Side-chain swaps in a minibinder for an azoreductase

The target is a bacterial FMN-dependent NADH-azoreductase.

Target sequence: MTHILIVESSPRGTESASRKLTGKLRERLEMQYPEATIIERDLVKDALPQLDQPTLKAISTKDPVEAESLKEAAYLSDQLVDELMMSDLLVIACPMWNFGIPPSLKAWIDYVVRAGKTFNYAGAG

Starting binder sequence: MSKNEKNLKVYFIFSDGGKVYLLPFTFRIPSIIILARKLLRPLRKVKDKKVIYDEDKIIIEED

Predicted structure:
Amino acid sequence: MTHILIVESSPRGTESASRKLTGKLRERLEMQYPEATIIERDLVKDALPQLDQPTLKAISTKDPVEAESLKEAAYLSDQLVDELMMSDLLVIACPMWNFGIPPSLKAWIDYVVRAGKTFNYAGAG
Amino acid sequence: MSKNEKNLKVYFIFSDGGKVYLLPFTFRIPSIIILARKLLRPLRKVKDKKVIYDEDKIIIEED
Repeated sequence: MTHILIVESSPRGTESASRKLTGKLRERLEMQYPEATIIERDLVKDALPQLDQPTLKAISTKDPVEAESLKEAAYLSDQLVDELMMSDLLVIACPMWNFGIPPSLKAWIDYVVRAGKTFNYAGAG
Repeated sequence: MSKNEKNLKVYFIFSDGGKVYLLPFTFRIPSIIILARKLLRPLRKVKDKKVIYDEDKIIIEED
């Protein structure tokens, strides 16, 4: 089964061309993968909370006792990481990428870049 | 290969100058930091296939 994640960060109502293309791509993916699970993460409609110190601590700790005591703070990050790691295909919609990414997309990146989950240090493959 | 490693196909969709581009990439999980670096830096050159959306058309440029 194909898992597809669509991360939308284009403004609603002001950048209709980008959202139109995202919609056309989704329709094409639905036809090509009729049994796919498609998850849409709209960062404009449902903004992620600003990453705070308890959340940062919760996602960076290596101490199992500390991790257990902070697991609620890490829950959203864990959820987003699970969505990403299950995906076979990722669509990222971003207005004006060459001039920097929107703060909402930056927040998503901060939540999903996890040592030992979504990347490994030093290419120690 | 010891793990269920997989390639992640990524499409970036962005707008510039009234046109909308689709840029395909592939990279291996768990190397997501490479994706994050691409998103945090300006894209200067694109060698991948593009889809150009212009007045309700989808245009795919070769090369």

All structures here are computed, and each verdict on binding is drawn from those models rather than measured.

The first design changes the binder's glutamate 61 to valine, and the predicted grip on the target tightens. The starting binder has no reliable placement, and Val61, in the fourth strand, makes no lasting contact with the target. Valine suits strands and may steady the fold, but the contacts do not explain the gain. This design becomes the running best.

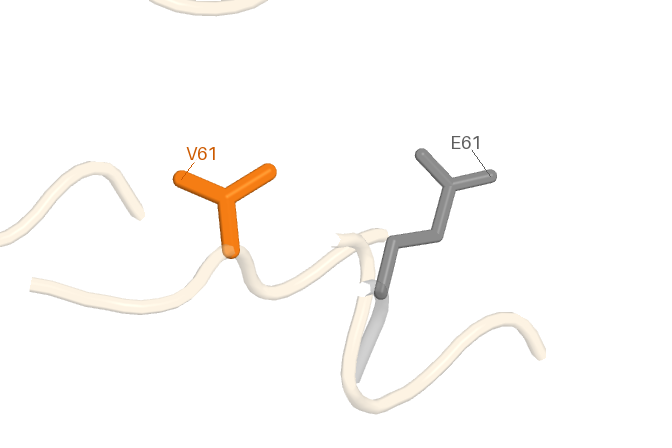
Glutamate 61 to valine, with the old binder laid onto the new pose and the old side chain gray and the new orange; target residues, blue in these close-ups, are too distant to appear. In every panel, a dashed line is a polar contact in that particular model; the text goes by what most predictions agree on, which may be fewer bonds.

With lysine 6 swapped to asparagine, the better predicted binder of the two is the running best. Lys6, in a loop, hydrogen-bonds to the backbone of the target's Met85, Met86 and Ser87 and forms a salt bridge with Asp88. Asn6 keeps none of this, probably because it is short and uncharged. Lysine stays.

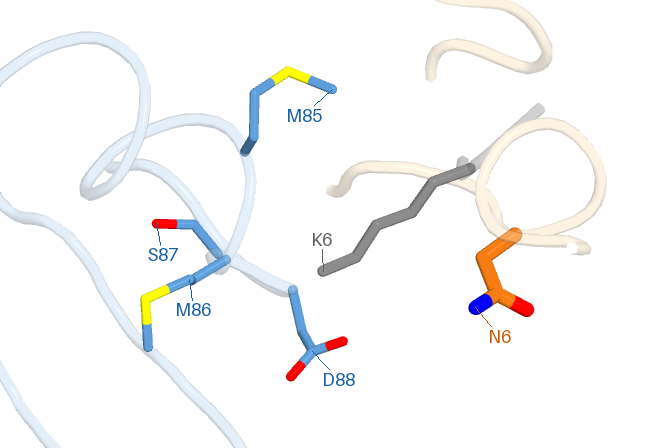
Lysine 6 to asparagine, with target Met85, Met86, Ser87 and Asp88.

If the binder takes on leucine 35 to methionine, its engagement will likely be preserved. Leu35, in the first helix, rests on the target's Ile92, and the longer methionine also reaches Leu90 and Trp108. Binder Phe12 and Ile32 lose contacts, however, which may cancel the benefit. The swap is not kept.

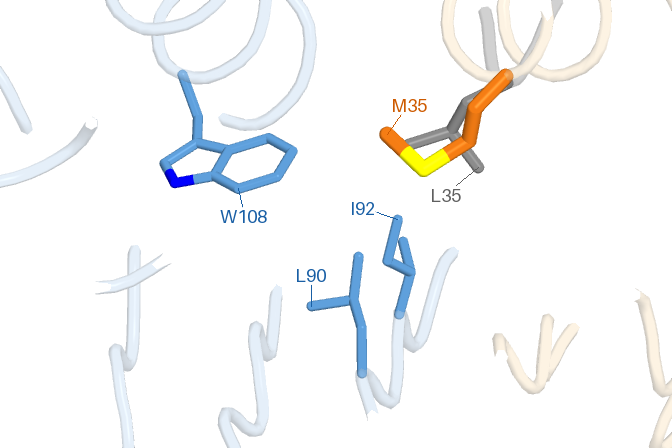
Leucine 35 to methionine, with target Leu90, Ile92 and Trp108.

The modelled grip of a design with lysine 9 to glutamate and serine 15 to alanine loosens. Both lie in the first strand. Glu9 retains the backbone hydrogen bonds to target Asp88 and Leu90 and adds contact with Leu89, while Ala15 loses the backbone bond to Met96. That loss, or an acid placed near Asp88, could be responsible. Neither swap is carried forward.

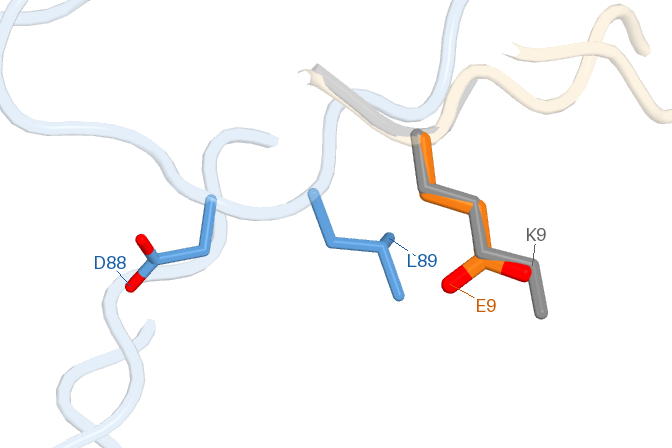
Lysine 9 to glutamate, with target Asp88 and Leu89.

Between the running best and a design with leucine 8 to asparagine and phenylalanine 12 to lysine, the predictions favor the running best by far. Leu8 lies against target residues Ser87 through Leu90, and Phe12 against Ile92 and Cys94. With both replaced, the binder finds no dependable pose. Polar groups probably suit this largely nonpolar strand poorly, though the two effects cannot be separated. Both swaps are dropped.

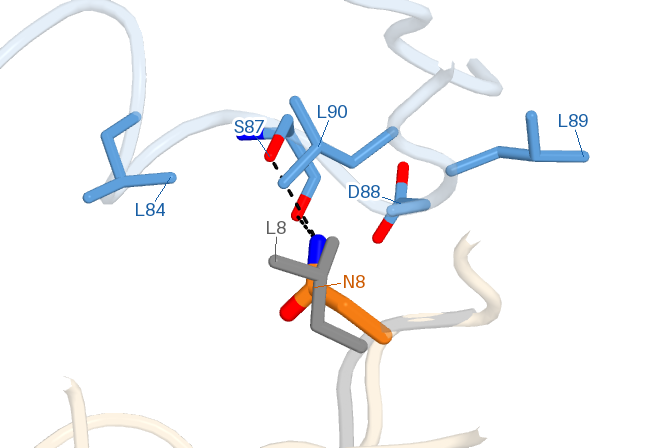
Leucine 8 to asparagine, with target Leu84, Ser87, Asp88, Leu89 and Leu90.

Swapping isoleucine 13 to alanine is expected to preserve engagement. Alanine gives up contact with target Leu21 and Thr22 but keeps Ala93 and the backbone hydrogen bonds to Ile92 and Cys94. Strand pairing may matter more here than side-chain bulk, and new contacts, including one from binder Tyr53 to target Arg28, may compensate. The running best is unchanged.

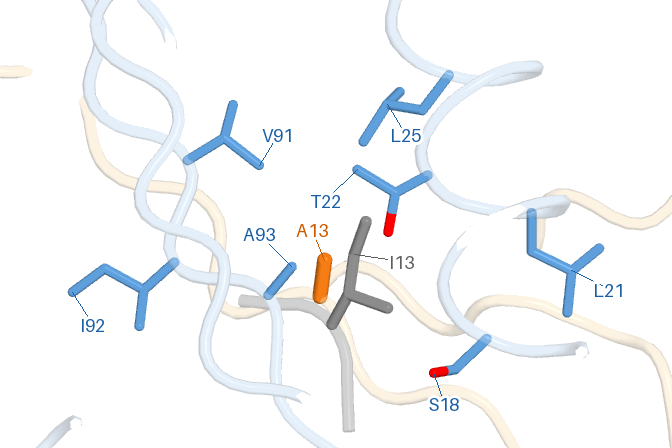
Isoleucine 13 to alanine, with target Ser18, Leu21, Thr22, Leu25 and Val91 through Ala93.

With leucine 22 changed to histidine, the predicted grip loosens sharply. Leu22, in the second strand, meets the target's helical Leu25, whereas the histidine design has no trustworthy placement. A polar ring is probably a poor substitute in this leucine-to-leucine contact. Leucine stays.

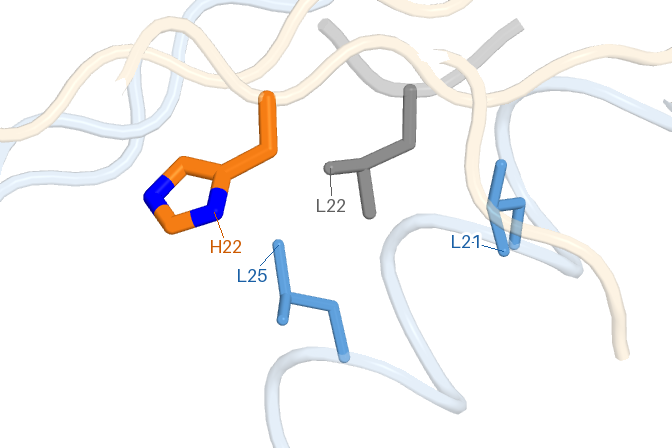
Leucine 22 to histidine, laid onto the earlier pose, with target Leu21 and Leu25.

Of the running best and the isoleucine 58 to proline design, the better modelled binder is the running best. Ile58, in the fourth strand, touches target Leu21, and with proline the pose becomes uncertain. Proline lacks a backbone NH and may distort the strand as well as remove that contact. It is not kept.

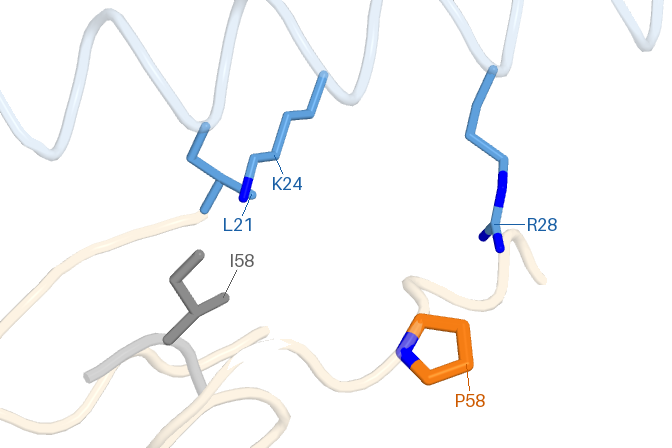
Isoleucine 58 to proline, laid onto the earlier pose, with target Leu21, Lys24 and Arg28.

If the binder takes on leucine 8 to glutamate, its engagement will likely be severely impaired. Leucine's fit against target Ser87 through Leu90 gives way to no reliable pose at all. Glutamate would bring negative charge beside both Asp88 and nonpolar side chains. Together with the earlier asparagine design, this suggests that position 8 needs a hydrophobic residue, and leucine remains.

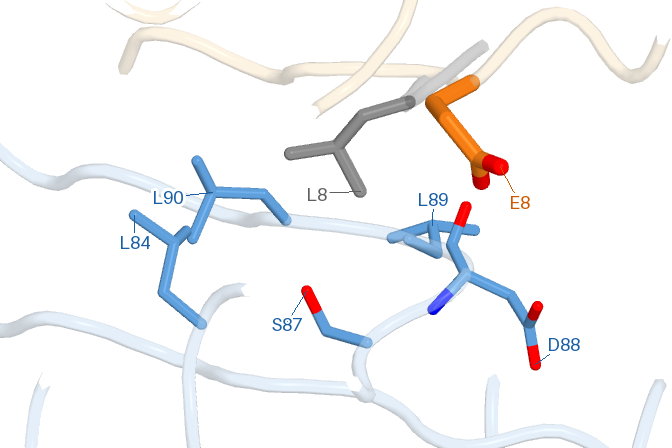
Leucine 8 to glutamate, with target Leu84, Ser87, Asp88, Leu89 and Leu90.

The computed grip of the alanine 36 to glutamine design tightens greatly. Ala36, in the first helix, only grazes target Ile109, while glutamine lies against Ile101, Lys106 and Ile109. Its length appears to fill space that alanine leaves empty, with an amide tolerable near lysine. Binder Ser31 also gains a backbone bond to target Thr118, and binder Ile32 reaches target Val112. This is the new running best.

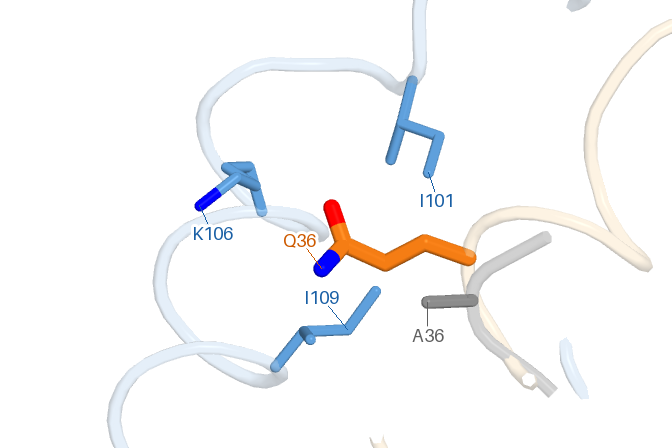
Alanine 36 to glutamine, with target Ile101, Lys106 and Ile109.

Between the running best and the asparagine 4 to methionine design, the predictions favor neither. Asn4, in a loop, has no persistent partner, and methionine merely brushes target Gly116 and Asn120, presumably too lightly to matter. The swap is set aside.

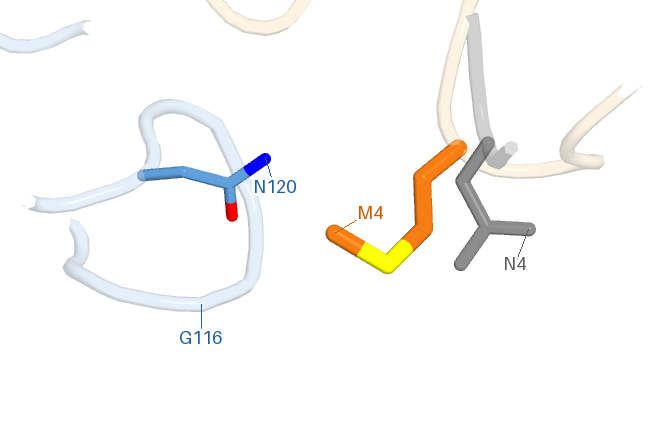
Asparagine 4 to methionine, with target Gly116 and Asn120.

Taking on valine 20 to leucine and isoleucine 58 to alanine will likely impair engagement. Leu20, in the second strand, meets the same target residues as valine, Ala17, Ser18 and Leu21, and Ala58 still touches Leu21. Binder Pro42 loses target Met96 while other contacts appear, so the cause is unclear. Neither swap is kept.

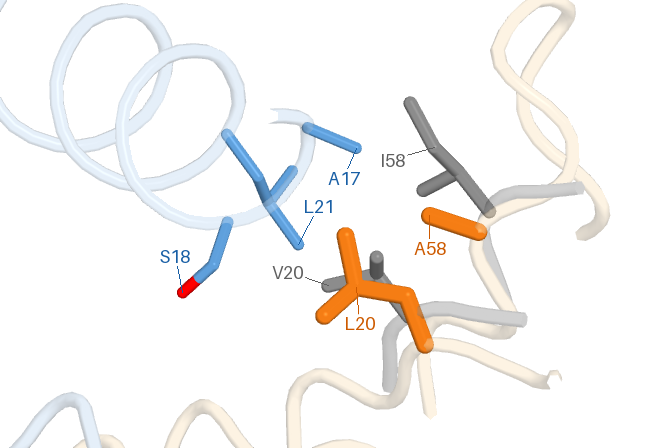
Valine 20 to leucine and isoleucine 58 to alanine, with target Ala17, Ser18 and Leu21.

With leucine 40 swapped to isoleucine, the predicted grip neither tightens nor loosens. Leu40, in a loop, only skims target Ile101, and isoleucine has no steady contact, so there is apparently little to lose. The running best stands.

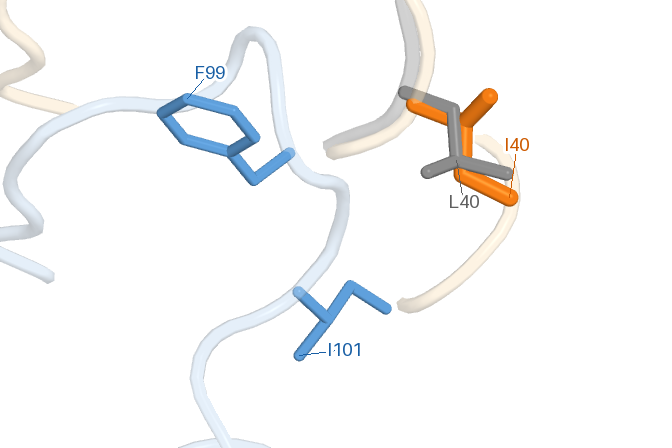
Leucine 40 to isoleucine, with target Phe99 and Ile101.

Against a design with glutamine 36 to alanine and leucine 40 to threonine, the running best is much the better predicted binder. Ala36 keeps target Ile109 but loses Ile101 and Lys106. Thr40 settles against Ile101, while binder Phe14 and Pro42 lose target Met96. The earlier gain from glutamine alone suggests that its removal is the main cost, although threonine may contribute. Both swaps are dropped.

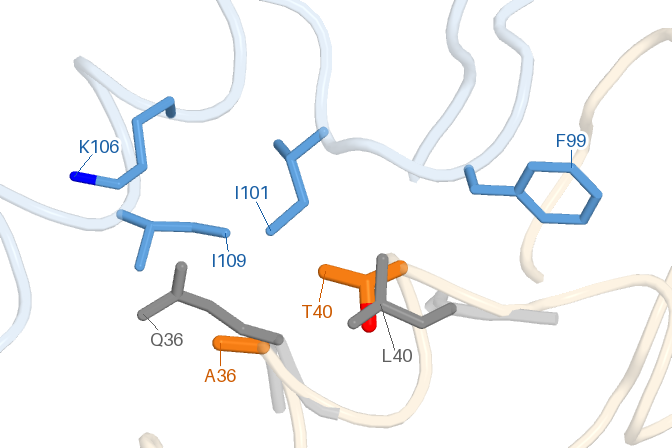
Glutamine 36 to alanine and leucine 40 to threonine, with target Phe99, Ile101, Lys106 and Ile109.

If the binder takes on asparagine 4 to methionine with serine 31 to glutamate, its engagement will likely be enhanced. Met4 now lies against the target's Lys117, Thr118 and Phe119, where asparagine made no stable contact. Glu31, in the first helix, loses serine's backbone bond to Thr118 and gains no steady partner. Binder Lys3 picks up target Met85, and binder Lys6 forms a salt bridge with target Asp88. Methionine alone brought no gain, so glutamate or the combination may shift how this loop sits. Both swaps enter the running best.

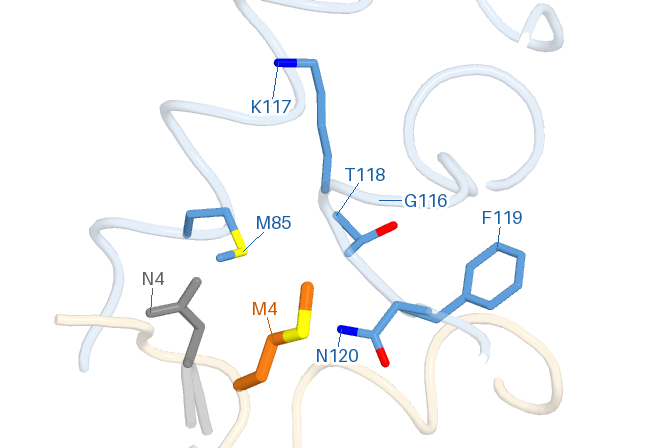
Asparagine 4 to methionine, with target Met85 and Gly116 through Asn120.

The modelled grip of the phenylalanine 12 to leucine design loosens. Phe12 spans target Ile92 and Cys94, but leucine reaches only Ile92, and binder Ser15 loses its backbone bond to target Met96. The larger ring probably helps seat this end of the strand. Phenylalanine stays.

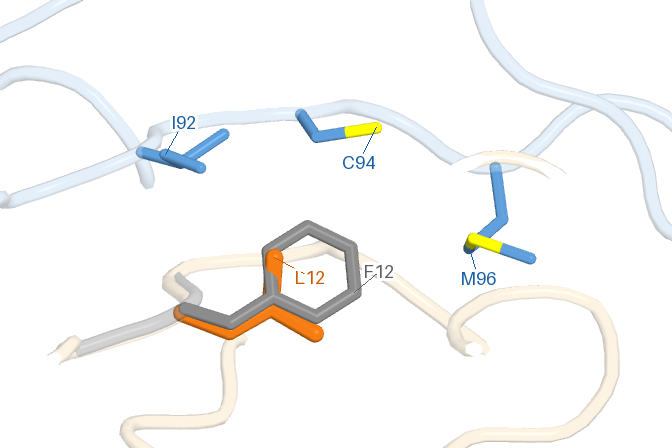
Phenylalanine 12 to leucine, with target Ile92, Cys94 and Met96.

The best design overall carries Met4, Glu31, Gln36 and Val61. It is predicted to bind far better than the start, with a confidently modelled interface.

Final binder sequence: MSKMEKNLKVYFIFSDGGKVYLLPFTFRIPEIIILQRKLLRPLRKVKDKKVIYDEDKIIIVED

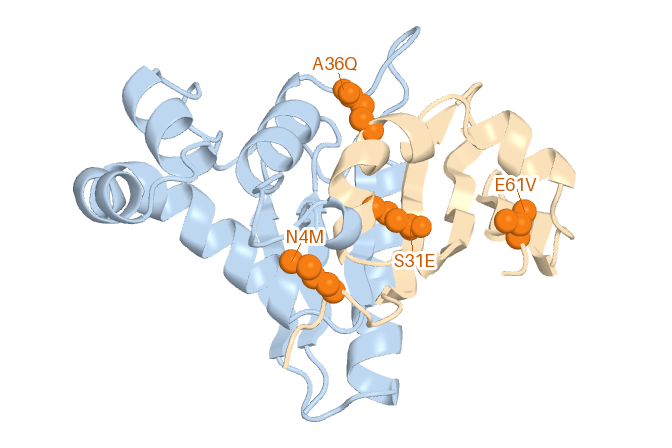
The final complex, with the target pale blue, the binder pale orange and the changed side chains as orange spheres.

For this target, the predictions favor a binder strand, residues 8 to 15, that pairs through its backbone along target Leu90 to Met96. It does best with hydrophobic leucine at 8 and aromatic phenylalanine at 12, while position 13 tolerates a small side chain. Binder Val20, Leu22 and Ile58 give nonpolar cover to the target helix bearing Leu21 and Leu25. The binder's first helix favors leucine or methionine at 35 and the reach of glutamine at 36, toward target Ile101 and Lys106. Near the binder's N-terminus, the models favor lysine at 6 beside target Asp88, and methionine at 4 when accompanied by glutamate at 31. Valine is preferred to glutamate at 61, despite making no steady contact. The predictions argue against an acid at 8, histidine at 22, proline at 58, and shorter side chains at 6, 12 and 36.